User: The target is RNase H from Pontibacillus.

Target sequence: MTNHEQIKDEIYALETKLLKPEIRASRDELDQLIADDFWEFGSSGESFGKENVLERLPKVKRAEGFSVSDFDARLLASDVVLTTFKTYKASKDQHALRSSIWKKNNGHWQMTFHQGTLIVQ

Starting minibinder: DWSEEIMDAIENAKTDKERYDDLEELYYVVRYGDLAGIDLDPAERREIYDFLKRLLPKVKDEKVRAMIREIIRLLQ

Predicted structure:
Amino acid sequence: MTNHEQIKDEIYALETKLLKPEIRASRDELDQLIADDFWEFGSSGESFGKENVLERLPKVKRAEGFSVSDFDARLLASDVVLTTFKTYKASKDQHALRSSIWKKNNGHWQMTFHQGTLIVQ
Amino acid sequence: DWSEEIMDAIENAKTDKERYDDLEELYYVVRYGDLAGIDLDPAERREIYDFLKRLLPKVKDEKVRAMIREIIRLLQ
């Protein structure tokens, strides 16, 4: 397995870890996964930083599962990865396109940017 | 369906605290959505808006009313 493939598998695991209800309910787990300089453009048209994520995600208790497809990871620098992927929520037949930037800080990959775009129809 | 579950929970809450806690969850999804994996489409936003407009006159507790009004404002 190449170094690029190892990083891609690691980032995929982190992206999917962030989607797990038990991780999203834990401020400590979120703090480890989200970079201090994190910024997000939400599908609502709002933008927010790390403290909003750590505050809001544990409050969403009725999370529904969704699946990830079309995952790709591009190593933009030795310590920066861009991900693109699609999510699907079967209960609503809802698709979204997503992108994230992961940066390696002190030996750990942390998400520094996320954007989701709902696919209507 | 998350939106149906949350609206049902809010409507049938037994106490003002329970209703407020469920409204707070709804608030965060309406306000901040994306990393939660709960993205509300326009039809769902409209349904929630109509539900809250019907609910507000039935609620007496001012903290609960204030939260309902804030969510309505976000959905306009």

Advisor: All structures and outcomes here come from computational prediction, and none rests on a binding measurement.

User: What does D22→K in the binder's second helix do?

Advisor: D22 has no dependable contacts, because the starting binder cannot be placed reliably on the target. With lysine, predicted affinity decreases. The placement stays uncertain, so the cause is unclear, though the surface it approaches may disfavor positive charge.

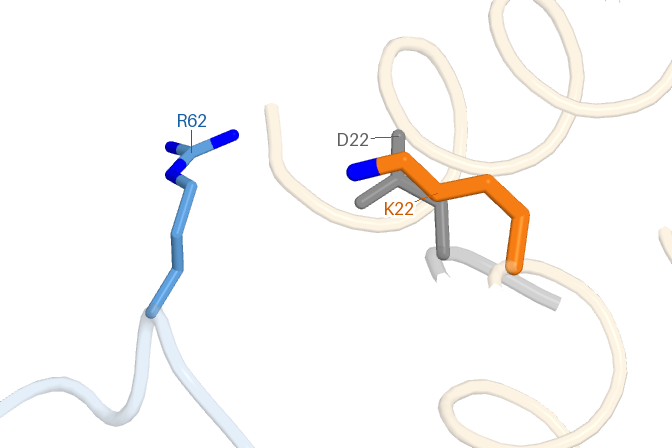
The D22→K replacement and target R62, with the old side chain in gray, the new one in orange and target residues in blue. Each close-up shows one of several predicted models, with close polar atoms joined by dashes; some don't hold up in repeat predictions, and the text doesn't count them.

User: How about S3→L in the first helix, with V29→P and V30→K in the second?

Advisor: None of the three has a known partner. The variant underperforms the starting design in silico and finds no settled position either. Proline tends to disrupt helices, which makes it a suspect, but the replacements cannot be judged separately.

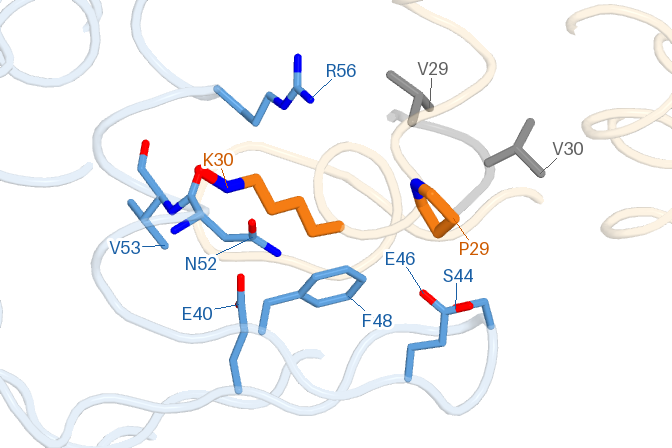
V30→K and V29→P with target residues including E46, F48 and R56, the old binder overlaid on the new pose.

User: What happens with I6→F, Y28→H and V29→L?

Advisor: These helical residues also lack established contacts. The modelled interface deteriorates relative to the start. Two hydrophobic side chains grow and an aromatic one shrinks, but without a trustworthy pose I cannot say which matters.

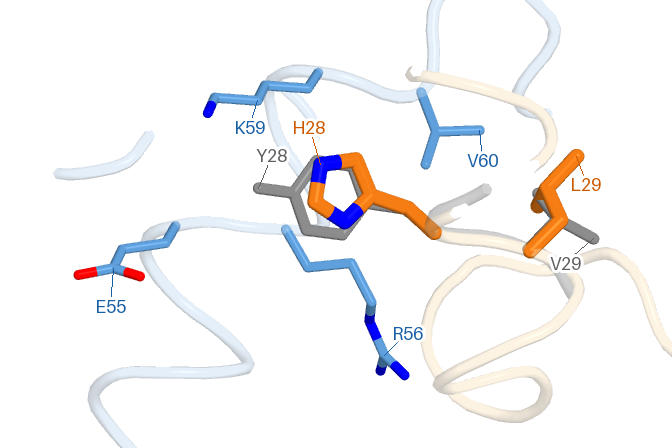
Y28→H and V29→L with target E55, R56, K59 and V60.

User: And D8→A, E24→T and R31→K?

Advisor: All three sit in helices, with no partners I can assign. Predicted affinity stays about level despite the removal of two negative charges. The binding mode is still unresolved, so the starting design is kept.

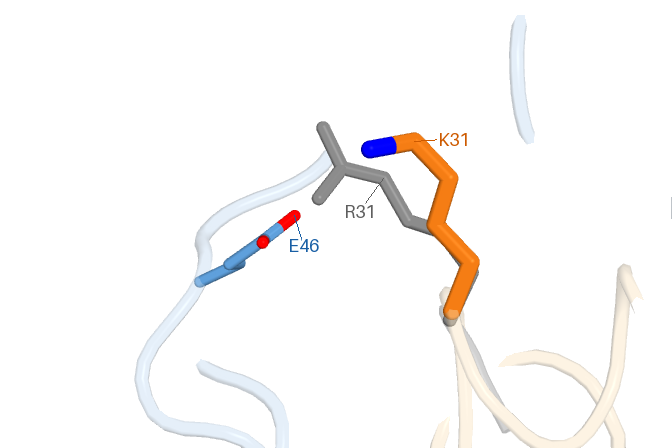
R31→K with target E46.

User: What does L40→N do, in the loop after the second helix?

Advisor: L40 has no defined contact with the target. Exchanging it for a polar amide leaves the modelled interface essentially unchanged. Neither version docks convincingly, and the replacement is not carried forward.

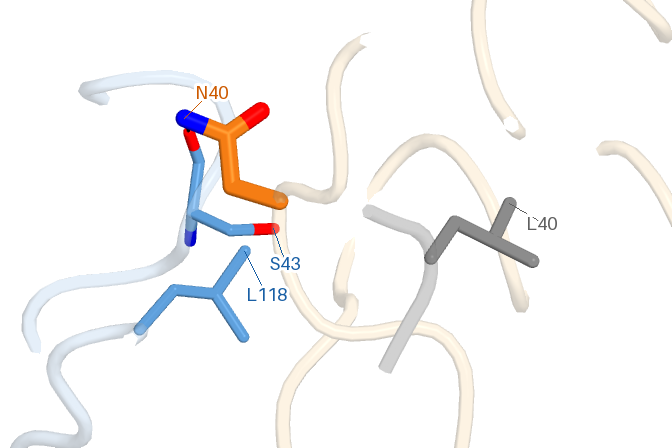
L40→N with target S43 and L118, the old binder overlaid on the new pose.

User: What about E25→K in the second helix?

Advisor: What E25 touches is uncertain in the starting design. Predicted affinity decreases with the reversal, and no clear pose emerges. As at position 22, turning an acid into a lysine is unfavorable, hinting that this helix may face positive target residues.

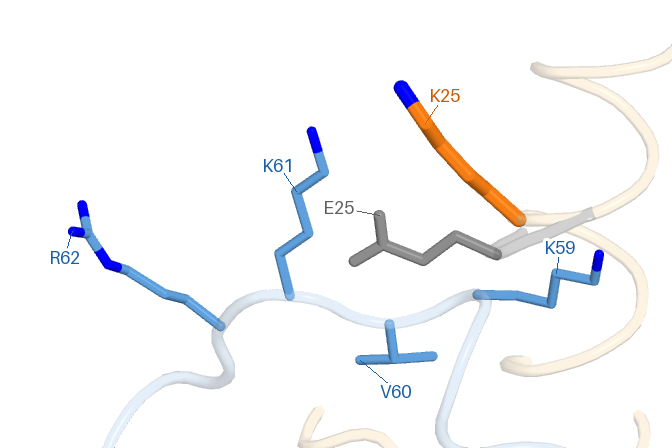
E25→K with target K59, V60, K61 and R62.

User: How does A9→S in the first helix fare?

Advisor: A9 has no identifiable partner. The variant performs about like the start in silico. Serine does form a hydrogen bond to target R62, but that apparently adds too little, and it is not kept.

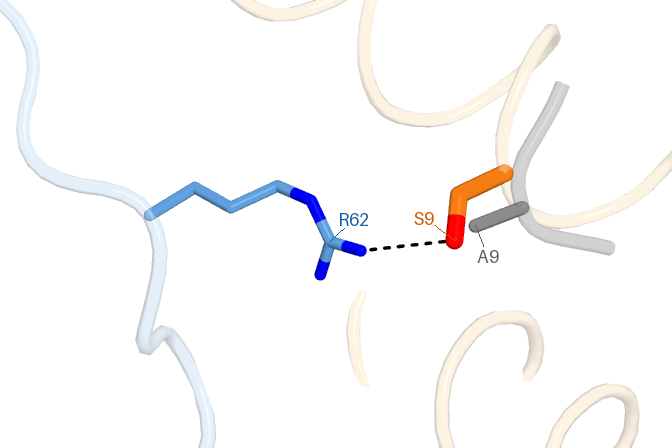
A9→S with target R62.

User: And V30→I in the second helix?

Advisor: No contact can be assigned to V30. Predicted affinity hardly moves. The extra carbon brings no firm placement, and the starting sequence remains the best design so far.

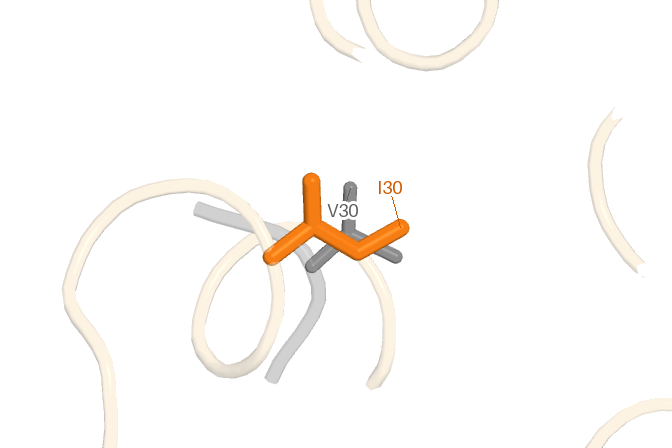
V30→I, with no target residue near enough to be drawn.

User: What does A36→D in the loop do?

Advisor: A36 has no reliable contact. The modelled interface improves, making this the best design so far. The binder now takes a defined position, with D36 forming a salt bridge to target R24 and resting against target L57. Pairing a carboxylate with that arginine plausibly helps anchor the loop.

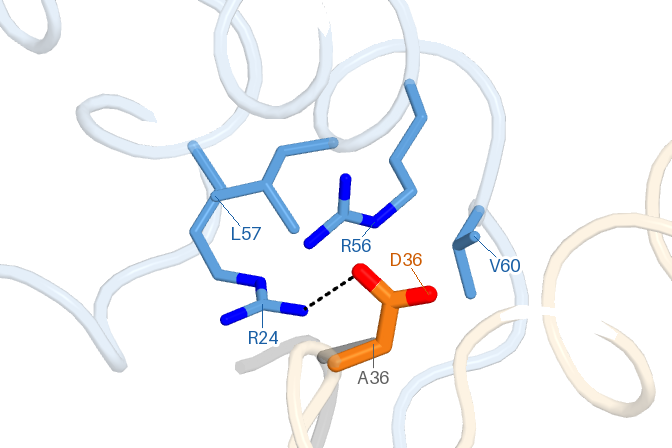
A36→D with target R24, R56, L57 and V60.

User: From there, what happens with E25→Y, D36→N and D39→E?

Advisor: Binder E25 lies along the target's V60, K61 and R62, hydrogen bonding to the backbone of the latter two and forming a salt bridge with R62. D36 contacts target R24 and L57, while D39 pairs with target R98 and touches L118. Predicted affinity decreases sharply against the A36→D design, and the defined pose disappears. Losing two charges that form salt bridges is a likely cause, though no replacement is isolated.

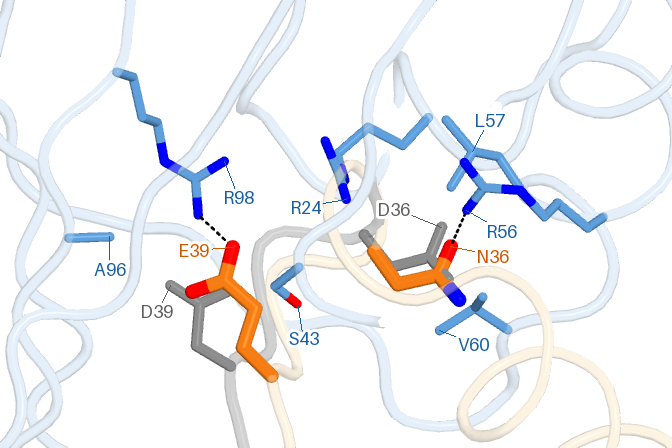
D36→N and D39→E with target residues including R24, L57 and R98.

User: What if E25→Y comes with R31→L and D36→E?

Advisor: E25 holds the target's V60 to R62 loop, and D36 pairs with target R24. Binder R31 forms a salt bridge with target E46 and a backbone hydrogen bond to S44. This combination underperforms the best design so far by a wide margin in silico. It has no reliable placement even with an acid at 36, perhaps because tyrosine and leucine cannot replace the other two salt bridges.

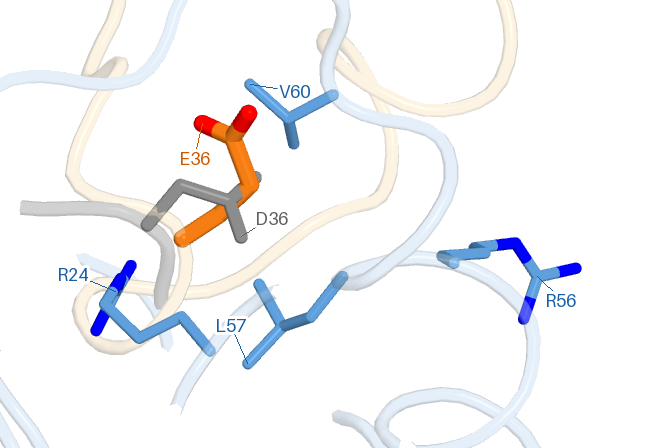
D36→E with target R24, R56, L57 and V60.

User: And E25→Y with Y28→F and D39→G?

Advisor: Besides E25's hold on that loop and D39's on target R98 and L118, this involves binder Y28, which hydrogen bonds to target E55 and leans on R56 and K59. The modelled interface deteriorates severely, leaving no dependable pose. Phenylalanine lacks the hydroxyl for E55, and glycine makes a loop more flexible. E25→Y is common to these three variants, so it is suspect, although never tested alone.

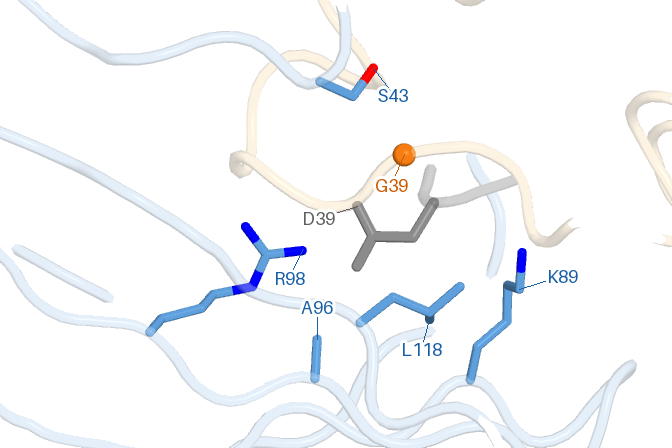
D39→G with target residues including R98 and L118, the variant overlaid on the earlier design's pose.

User: What comes of S3→A, L35→A and D39→V?

Advisor: Binder S3 only grazes target E64 and K92. In the loop, L35 rests on target E40 and V53, and D39 contacts R98 and L118. The variant outperforms the A36→D design in silico, and all three replacements are carried forward.

The binder shifts. A3 has no persistent contact, A35 touches target F48 and makes a backbone hydrogen bond to R24, and V39 lies against target Q94 and L118. Binder Y32 gains contact with target E46 and D36 now pairs with R56, while binder W2 loses its contacts with target E64 and the R62 backbone. A less bulky loop may settle more comfortably, but the credit belongs to the set.

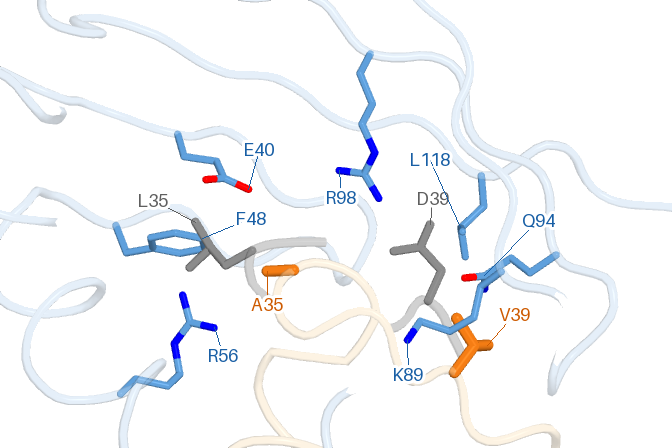
L35→A and D39→V with target residues including E40, F48, Q94, R98 and L118.

User: What about Y32→F, D36→N and, in the third helix, E44→R?

Advisor: Binder Y32 lies against target E46, F48 and R56 and hydrogen bonds to N52. D36 touches target R56 and V60, with a salt bridge to R56, and E44 pairs with target K92. Predicted affinity decreases steeply from the best design so far, and the pose becomes uncertain. Each replacement removes a polar interaction, and R44 could also repel K92, so any of them may contribute.

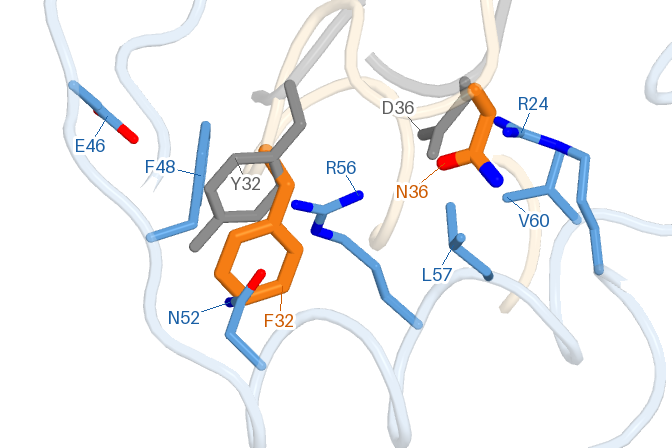
D36→N and Y32→F with target residues including F48, N52, R56 and V60.

User: How does E24→D alone fare?

Advisor: Binder E24, in the second helix, touches target K59 and forms a salt bridge with it, while sitting near the like charge of target E55. With aspartate, the modelled interface deteriorates markedly. D24 keeps the K59 interactions and is no longer close to E55, so local contacts do not explain this. Elsewhere, binder V39 gains a backbone hydrogen bond to target K92, but Y32 loses target E46 and N52. The shorter side chain may pull the helix out of position, and aspartate also favors helices less.

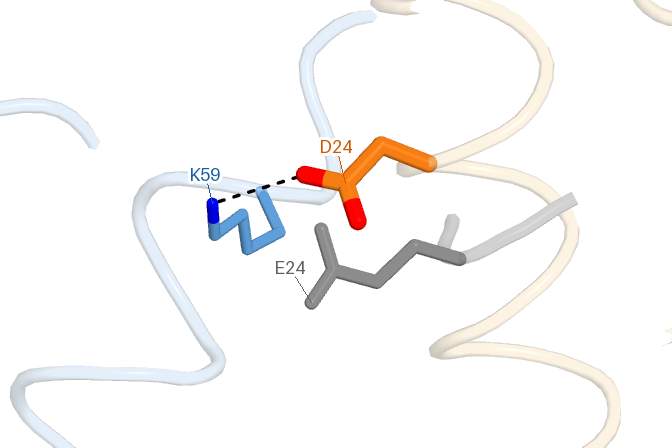
E24→D with target K59.

User: What does D36→V do?

Advisor: D36 rests on target R56 and V60 and has a salt bridge to R56. Predicted affinity increases substantially, and this becomes the best design so far. V36 keeps both packing partners and makes a backbone hydrogen bond to target R24. Binder W2 regains its hydrogen bond to the target's R62 backbone, Y28 bonds to E55 and V29 meets V60, although Y32 loses E46.

Aspartate's charge helps over alanine in the starting design, yet is evidently dispensable in this shifted pose. A compact hydrophobic side chain probably fits better against V60 and the aliphatic part of R56.

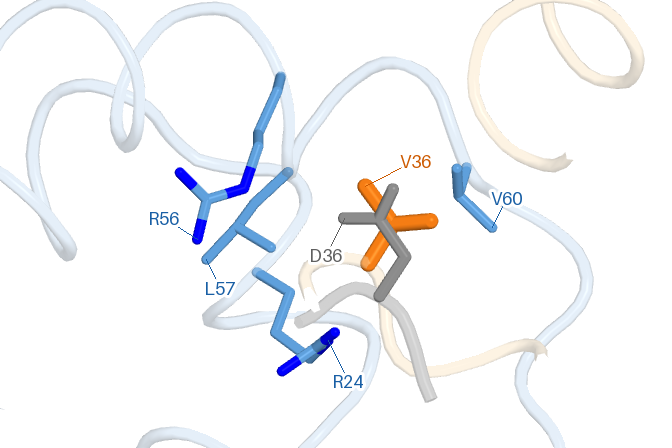
D36→V with target R24, R56, L57 and V60.

User: And I38→F in the same loop?

Advisor: Binder I38 sits against target E64. The variant greatly underperforms the D36→V design in silico. F38 loses that contact and merely brushes target K89, suggesting that the larger, rigid ring cannot occupy isoleucine's place.

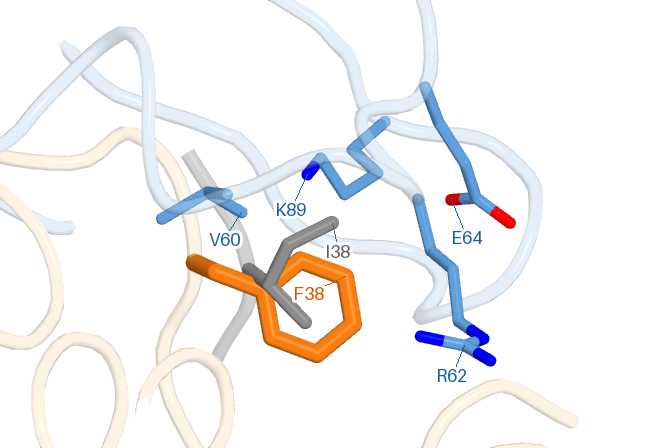
I38→F with target V60, R62, E64 and K89.

User: What happens with E25→Y, Y28→L and V36→L?

Advisor: E25 grips the target's V60 to R62 loop, and Y28 contacts target E55, R56 and K59. V36 rests on target R56 and V60, its backbone bonded to R24. The modelled interface deteriorates drastically, and the binder can no longer be placed with confidence. The replacements remove a carboxylate and an aromatic hydrogen-bonding group and enlarge residue 36, but their shares cannot be separated.

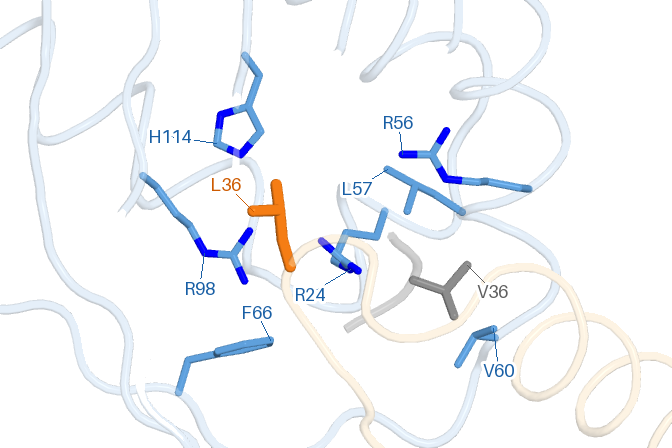
V36→L with target residues including R24, R56, L57 and V60, the variant overlaid on the earlier design's pose.

User: What about V36→I alone?

Advisor: V36 has those same contacts with target R24, R56 and V60. Predicted affinity decreases strongly, so valine stays. I36 preserves all three contacts, but its neighbors move. Binder D34 gives up target R98 and L118 for G42 and the S43 backbone, and A35 stops packing against target R56. One extra carbon seems enough to displace the loop, which points to a tight size limit.

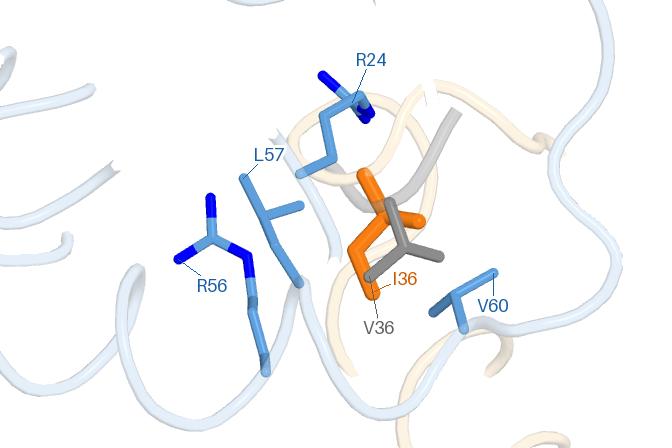
V36→I with target R24, R56, L57 and V60.

User: Which design is best overall?

Advisor: It is the one carrying S3→A, L35→A, D39→V and valine at 36, reached through A36→D and then D36→V. It far outperforms the start in silico and has a confidently predicted interface.

Final sequence: DWAEEIMDAIENAKTDKERYDDLEELYYVVRYGDAVGIVLDPAERREIYDFLKRLLPKVKDEKVRAMIREIIRLLQ

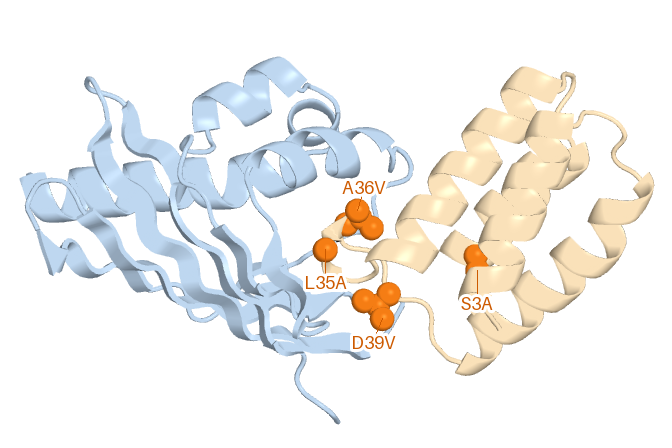
The whole final complex, with the target in pale blue, the binder in pale orange and side chains that differ from the start as orange spheres.

User: What does this target want from a binder?

Advisor: The predictions favor a second helix whose acids meet the target's basic residues: D22 and E25 for R62, and E24 for K59. E25 also bonds to the target loop's backbone. Binder Y28 and Y32 supply rings that lie against target R56 and, respectively, K59 and F48, with hydrogen bonds to E55 and N52. Binder V29 covers target V60, and R31 pairs with E46. From the other helices, W2 and I6 contact target R62, and E44 pairs with K92.

In the binder's loop, the predictions favor a close fit: D34 against target S43, R98 and L118, a small A35 beside R56, valine at 36 against R56 and V60, and isoleucine at 38 against E64.

The clearest things to avoid, each tested alone, are lysine at 22 or 25, aspartate at 24, isoleucine at 36 and phenylalanine at 38. Replacing either tyrosine, or putting tyrosine at 25, is disfavored only in combinations, so that evidence is weaker. Overall, the predictions favor complementary charges along the helix and compact, precisely sized hydrophobic side chains in the loop.